The target is a DUF433 domain-containing protein from Halobacteria.

Target sequence: MTEIVSTEGVLGGQPRIADRRISVVQIVEWIHEEGMEPETVAAEFDLDLSSIYRALAYYYENVEELSDYREQRETRRRESRSEQPTPETVERL

Starting nanobody, numbered sequentially along its chain: EVQLLESGGGEVQPGGSLRLSCAASGFTFSDAIMSWYRQAPGKQREWVSVINSDGSASYAESVKGRFTISRDNAKNTLYLQMSSLRAEDTAVYYCAKHDFSDDYDETYWGQGTLVTVKP

Predicted starting complex, target first:
């Protein structure tokens, strides 16, 4: 049985799958934002399907806490994009 | 440092084919889970395909049967073979590395390569 845990110094203290460095927020992004199915996540990232649904349940029960982590993640994503050369991108389409 | 360089994009007609490549460096490619994503003008970036280190692969429903992801670990290269292309496949395609060993479990992105399917 996989638990959702938080550990100081691991993924910035984010809730995550026990024994993995995969956060609840990452799982939610894959499924709700990027369009992966739970079965795809289980198969290709070597997770139990039950662990994925436990992470989704944790997210829905803790939206406010995870909102802070999602914002921090988005900020890091924006900063990383500005440090890399922007590909000649959708703006030219 | 992690580097991902996509190539192979271009202009094709509907029904055409393209093969995208992604040259990878700065990490142990054979251990990595790799993906293709795409972003069409005015839309959110969406997942297209993912391949595990053992070669197991999955696809978004919209591309299943038309696209094939593959990897060549000897060349540190990820591929996307695209066939039966449609106008809705027009997008910038990104190579992505899923990272679970850094301070945060975030995805690394390449610069992207443009695929345009013209009617």
């Amino acid at each position: 049985m996989t638990e959702i845990v938080s550990t100081e110094g691991v993924l910035g203290g984010q809730p995550r799958i026990a024994d993995r460095r995969i956060s609840v927020v990452q799982i939610v992004e894959w499924i709700h934002e990027e369009g992966m199915e739970p079965e795809t996540v289980a198969a290709e990232f070597d997770l139990d399907l039950s662990s994925i649904y436990r992470a989704l349940a944790y997210y829905y029960e803790n939206v406010e806490e995870l909102s802070d982590y999602r914002e921090q993640r988005e900020t890091r994503r924006r900063e990383s994009r500005s440090e890399q050369p922007t590909p000649e991108t959708v703006e030219r389409l | 440092e992690v580097q991902l360089l996509e190539s192979g994009g271009g202009e094709v007609q509907p029904g055409g084919s393209l093969r995208l490549s992604c040259a990878a460096s700065g990490f142990t490619f054979s251990d990595a889970i790799m993906s293709w994503y795409r972003q069409a003008p005015g839309k959110q970036r969406e997942w297209v395909s993912v391949i595990n280190s053992d070669g197991s692969a999955s696809y978004a429903e919209s591309v299943k049967g038309r696209f094939t992801i593959s990897r060549d670990n000897a060349k540190n290269t990820l591929y996307l073979q695209m066939s039966s292309l449609r106008a809705e496949d027009t997008a910038v395609y990104y190579c992505a590395k899923h990272d679970f060993s850094d301070d945060y479990d975030e995805t690394y992105w390449g610069q992207g390569t443009l695929v345009t399917v013209k009617p």

Every structure and outcome described here comes from a model's prediction, not from an experiment.

Step 1 makes Y104->T/E106->D in the binder's CDR3, and predicted binding is about unchanged. Y104 rests against target L11 and R76, which the smaller threonine only grazes. D106 keeps the salt bridge to target R76 but gives up the packing on R73. The starting design remains the reference, the best design so far and the one on which each step builds.

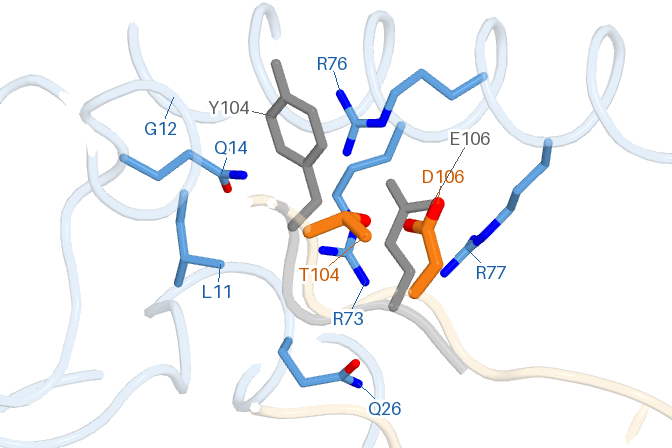
Y104->T/E106->D near target L11, R73 and R76, with old side chains gray, new ones orange and target residues blue. These views use one predicted model apiece and draw its polar contacts as dashes; a bond that most other predictions lack is treated as absent in the text.

Step 2, S58->A in CDR2, comes out level in the prediction. Alanine loses the serine's hydrogen bond to target E44 but still sits against T40 and E44, which suggests that this bond contributes little. The reference keeps S58.

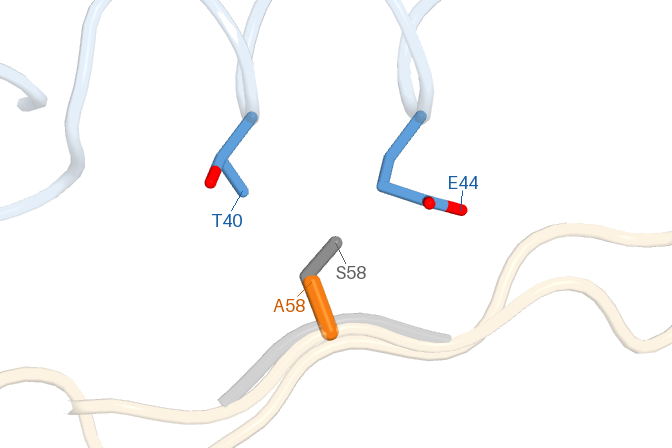
S58->A beside target T40 and E44.

Step 3 makes D105->Y in CDR3, and predicted binding is far weaker. The aspartate forms hydrogen bonds with target S23, including its backbone, and a salt bridge with R73. With tyrosine, the model cannot place the binder reliably. A bulky neutral ring is probably a poor substitute for a small anion at this polar site.

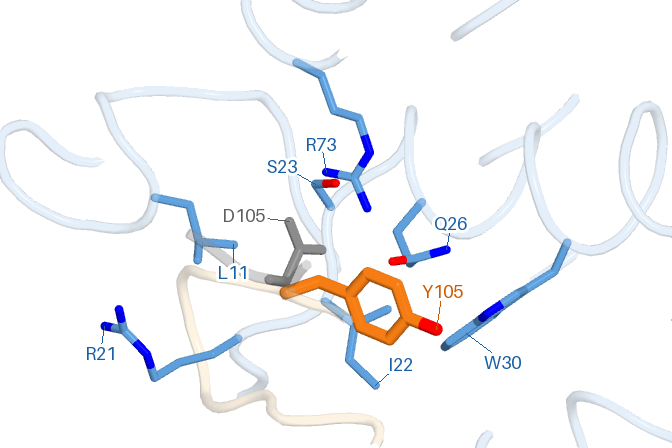
D105->Y, with the variant overlaid on the reference pose, near target L11, S23 and R73.

Step 4, H98->R in CDR3, is predicted to destabilize the complex greatly. H98 lies against target F45, whereas the arginine variant has no dependable binding position to inspect. A long, charged side chain may be ill suited to this aromatic surface.

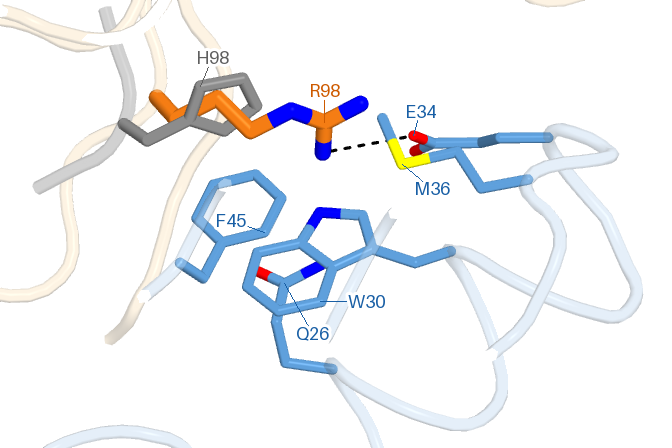
H98->R near target W30, M36 and F45.

With F100->Y in CDR3, step 5 comes out behind in the prediction. F100 packs against target I22, W30 and F45, and its backbone hydrogen-bonds to R21. Tyrosine touches target R21, I22 and F45 but loses W30 and that bond, while binder Y104 leaves target L11. The added hydroxyl seems to unsettle the ring's fit in a largely nonpolar patch.

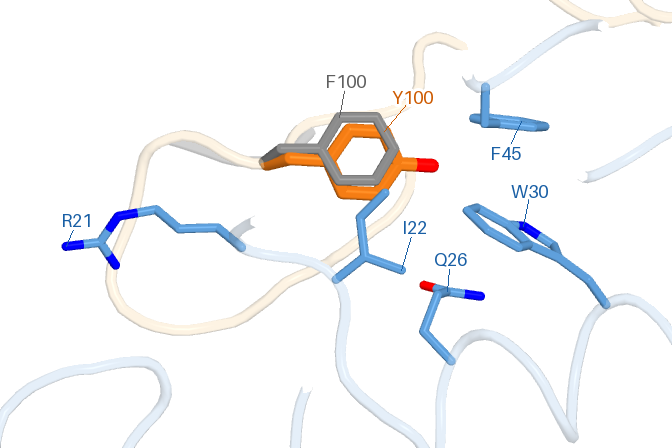
F100->Y among target R21, I22, W30 and F45.

Step 6 combines S58->Y/D105->T, and predicted binding is sharply reduced. No reliable arrangement emerges to replace the contacts of S58 with target E44 and of D105 with target S23 and R73. Step 3 makes the loss of aspartate a plausible cause, but the two edits cannot be separated here.

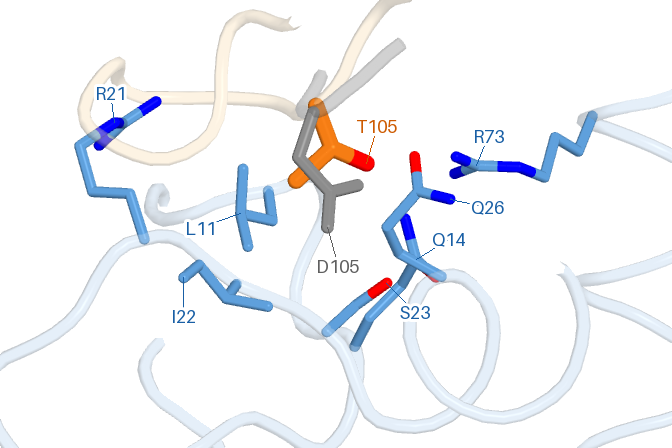
D105->T, with the variant overlaid on the reference pose, near target S23 and R73.

Step 7 makes V50->I/E106->D, in CDR2 and CDR3, and predicted binding is improved. I50 meets target E44 and F45 as valine does, with more nonpolar surface. E106 lies against target R73 and pairs with R76, whereas D106 forms salt bridges with both. Some packing is lost, between binder S58 and target T40 and between binder D105 and target S23. Neither edit is tested alone, so the credit belongs to the pair, and both enter the reference.

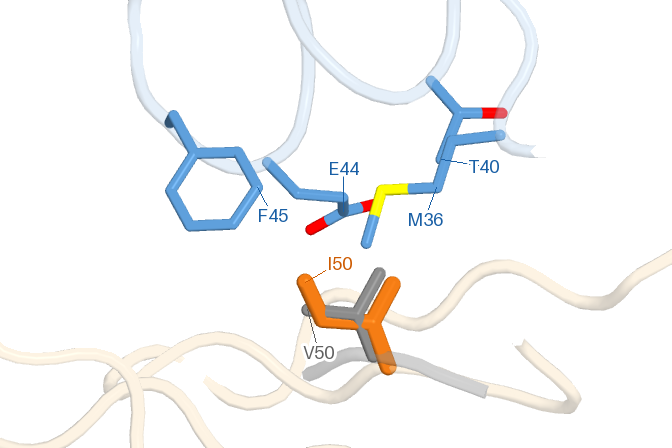
V50->I beside target E44 and F45.

In step 8, S58->N, predicted binding is weaker. Asparagine keeps a hydrogen bond to target E44 but leans on T40 instead of E44. Elsewhere, binder Q44 loses its bond to the backbone of target E33, and binder Y104 parts from target G12. Since alanine is tolerated here, added size may be the difficulty.

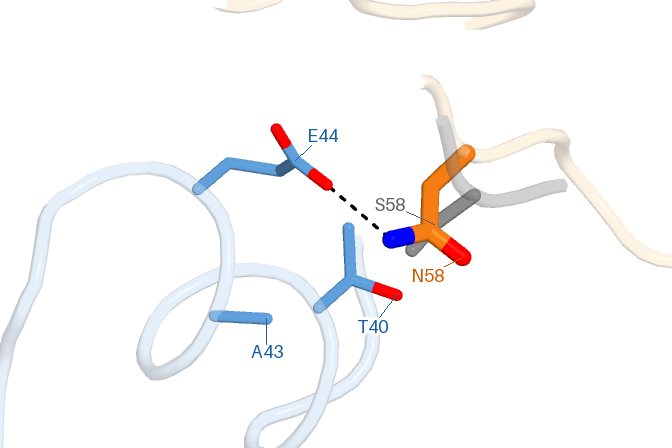
S58->N near target T40, A43 and E44.

Step 9, H98->Y, leaves predicted binding essentially unchanged. Tyrosine retains the contact with target F45 and also reaches W30. Set beside step 4, this suggests that the site accepts a ring more readily than a flexible cation. H98 stays in the reference.

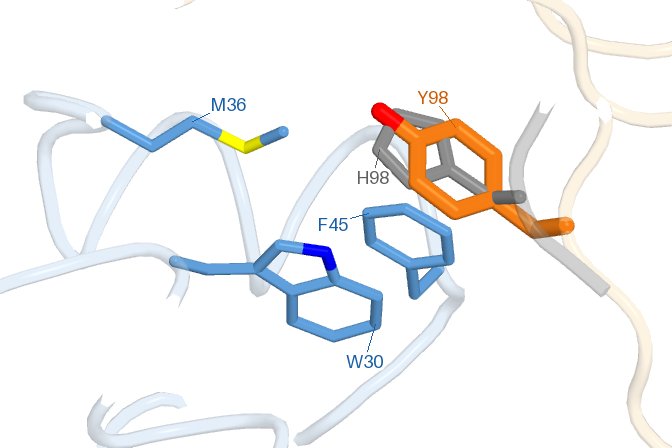
H98->Y beside target W30, M36 and F45.

Step 10, Y104->W, is predicted to destabilize the complex. In the reference, tyrosine touches target L11, G12 and R76. Tryptophan leaves L11 and spreads onto target Q14, Q72 and R73, while binder D106 trades its salt bridges with target R73 and R76 for a pairing with R77. A larger ring can apparently gain contacts at its neighbors' expense.

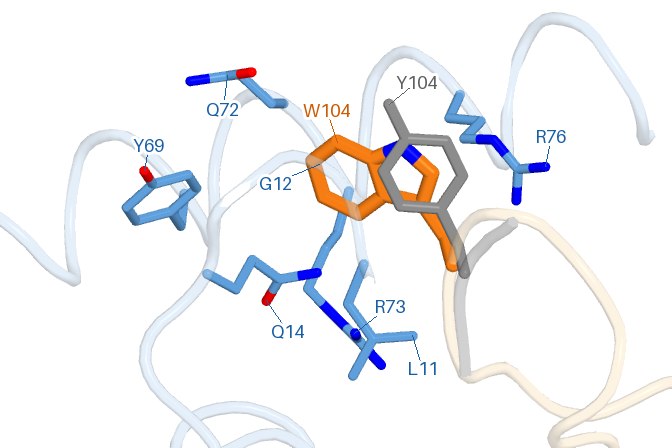
Y104->W among target G12, Q14, Q72, R73 and R76.

Step 11 makes Y104->R, and predicted binding is reduced. Arginine loses target L11 and G12 and only brushes R76, possibly because the like charges repel. The backbone of binder F100 also loses its hydrogen bond to target R21.

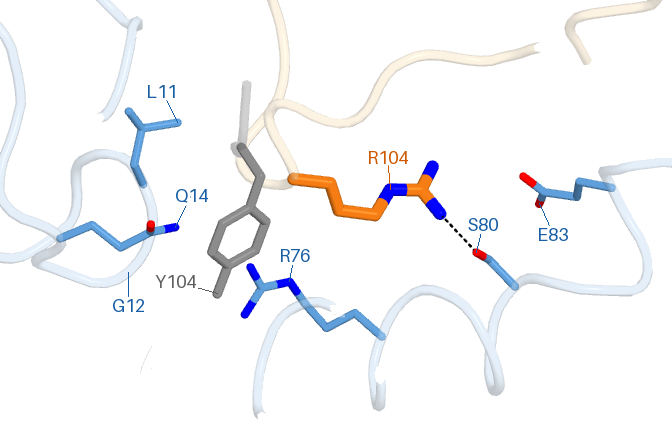
Y104->R near target L11, G12 and R76.

With D105->V, step 12 comes out far behind in the prediction. Valine's side chain can neither hydrogen-bond to target S23 nor pair with R73, and the residue makes no lasting contact with the target. The binder shifts as well, consistent with the aspartate anchoring the loop.

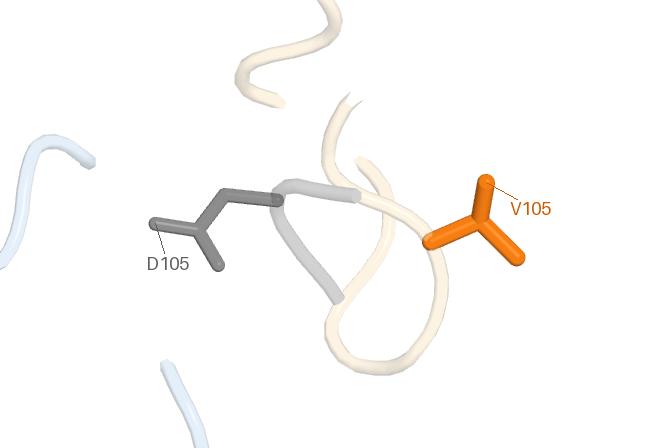
D105->V, with the old binder overlaid on the new pose and no target residue close enough to draw.

Step 13 makes Y104->I, and predicted binding is weaker. Isoleucine keeps target R76 but loses L11 and G12. The binder moves, and its D106 swaps target R76 for R77. Tyrosine seems to fit this reference best, although threonine is tolerated alongside another edit in step 1, so the preference may depend on context.

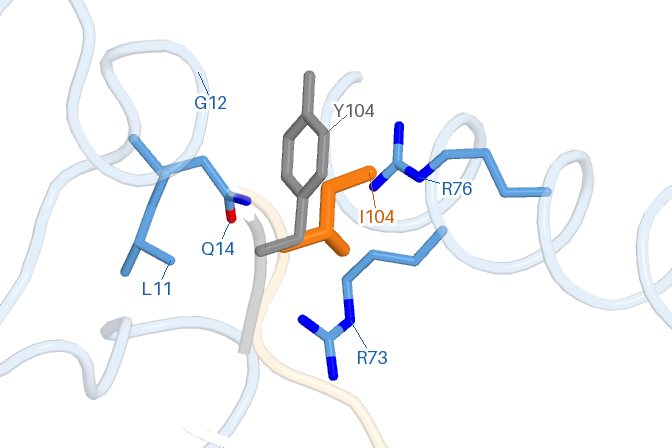
Y104->I near target L11, G12 and R76.

Step 14, D99->I in CDR3, is predicted to stabilize the complex. Neither residue holds a steady contact with the target, so direct contacts do not explain the result. The binder repositions: its D102 gains a backbone hydrogen bond with target L11 and a salt bridge with R21, while the backbones of binder F100 and D102 release R21. The edit may act through the shape of the loop, and I99 joins the reference.

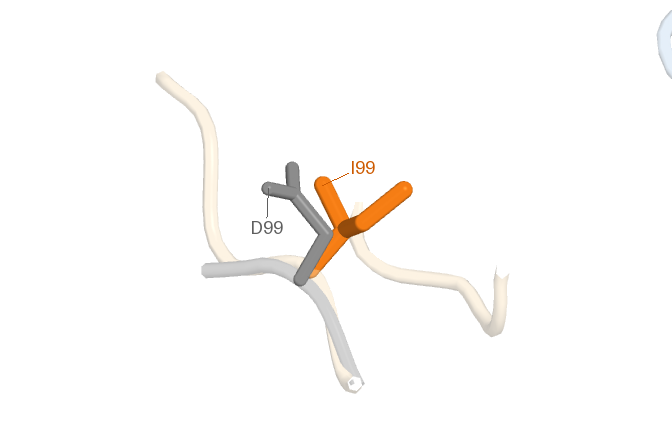
D99->I, with no target residue close enough to draw.

In step 15, D105->E, predicted binding is much weaker. Glutamate still hydrogen-bonds to target S23 and pairs with R73, but the bond to the S23 backbone disappears, as does the salt bridge from binder D106 to target R73. Charge alone appears insufficient, and one extra methylene probably spoils the geometry.

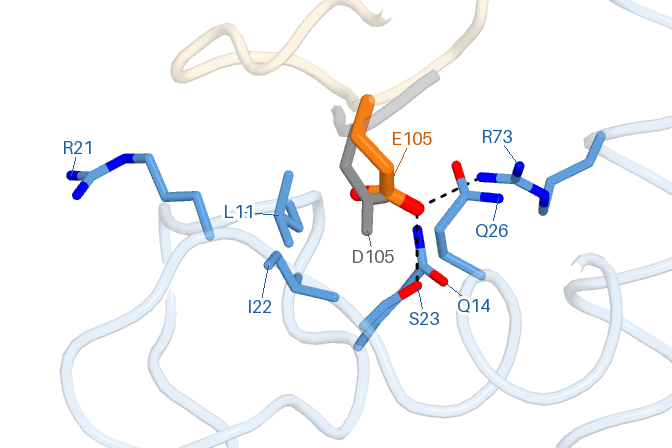
D105->E among target L11, S23, Q26 and R73.

Step 16 combines D102->Q/D105->V in CDR3, and predicted binding is greatly reduced. Q102 keeps the backbone bond with target L11 and reaches the backbone of G9, but forfeits the salt bridge to R21. V105 retains a backbone bond to target R73 while losing the salt bridge and the bonds to S23. Valine alone is very costly in step 12, so it may account for much of this loss.

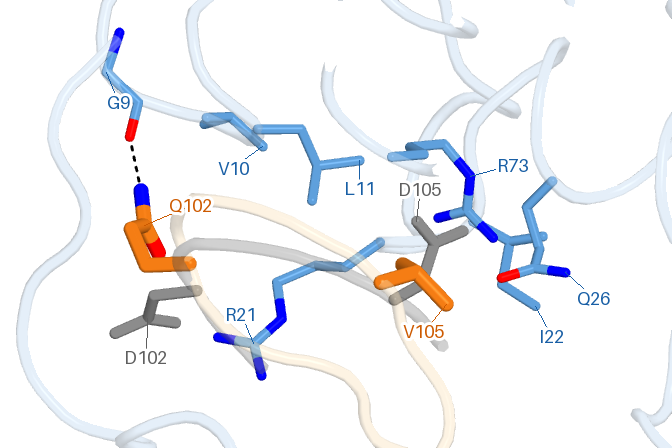
D102->Q/D105->V near target G9, L11, R21, Q26 and R73.

Step 17, S35->L in CDR1, comes out ahead in the prediction. Serine has no stable target contact, and leucine only skims target M36. The binder settles differently, with its H98 moving from target F45 to I22, Q26 and W30, and its F100 giving up I22 and W30. The gain may owe more to this rearrangement than to leucine's own contact. L35 is carried forward.

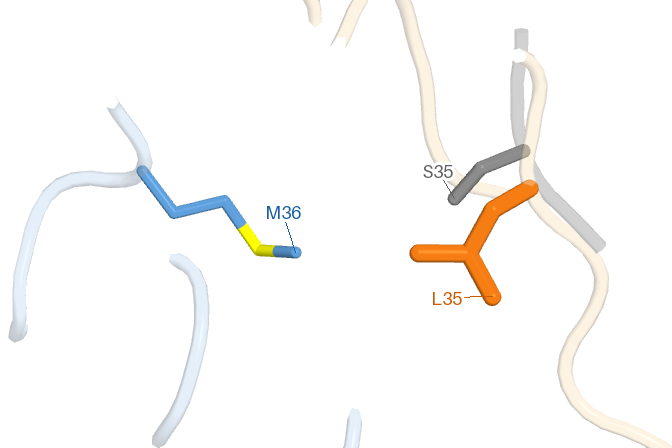
S35->L beside target M36.

Step 18 makes I33->V in CDR1, and predicted binding is about the same. Both side chains lie against target F45, so the extra carbon of isoleucine seems dispensable. The reference keeps I33.

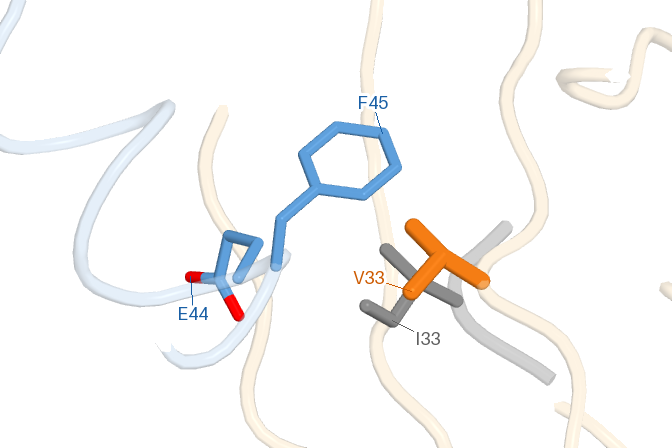
I33->V beside target E44 and F45.

The best design overall carries S35->L/V50->I/D99->I/E106->D. Its predicted binding is far stronger than that of the starting design, and its interface is modelled with confidence.

Final sequence: EVQLLESGGGEVQPGGSLRLSCAASGFTFSDAIMLWYRQAPGKQREWVSIINSDGSASYAESVKGRFTISRDNAKNTLYLQMSSLRAEDTAVYYCAKHIFSDDYDDTYWGQGTLVTVKP

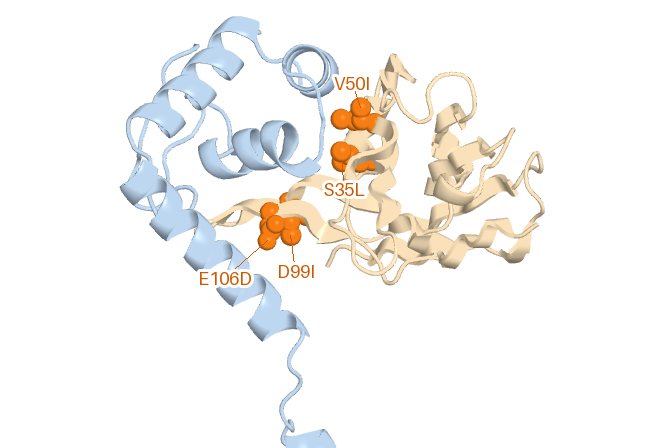
The whole final complex, with the target pale blue, the binder pale orange and side chains that differ from the start as orange spheres.

Against this target, the predictions most clearly favor aspartate at binder position 105, where a short carboxylate bonds to target S23 and its backbone, close to R73. Every variant that replaces it falls far behind, even the one with glutamate. Next to it, the favored design sets Y104 against target R76 and pairs the acidic D106 with target R73 and R77, while the backbone of binder D102 and D103 bonds to the target's L11 and G12 loop.

Around target I22, W30, M36 and F45, the predictions favor nonpolar or aromatic partners: isoleucine or valine at binder position 33, histidine or tyrosine at 98, and phenylalanine over tyrosine at 100. Binder I50 is favored together with D106, and the nonpolar L35 and I99 help despite little or no direct contact. The modelled interface also rests on binder Y37, R45 and W47 at target E34, and on binder N52 and S56 at target E44, though no edit tests these positions.

The predictions argue for keeping binder position 58 small, and for avoiding arginine at 98, tryptophan, arginine or isoleucine at 104, and above all the loss of aspartate at 105.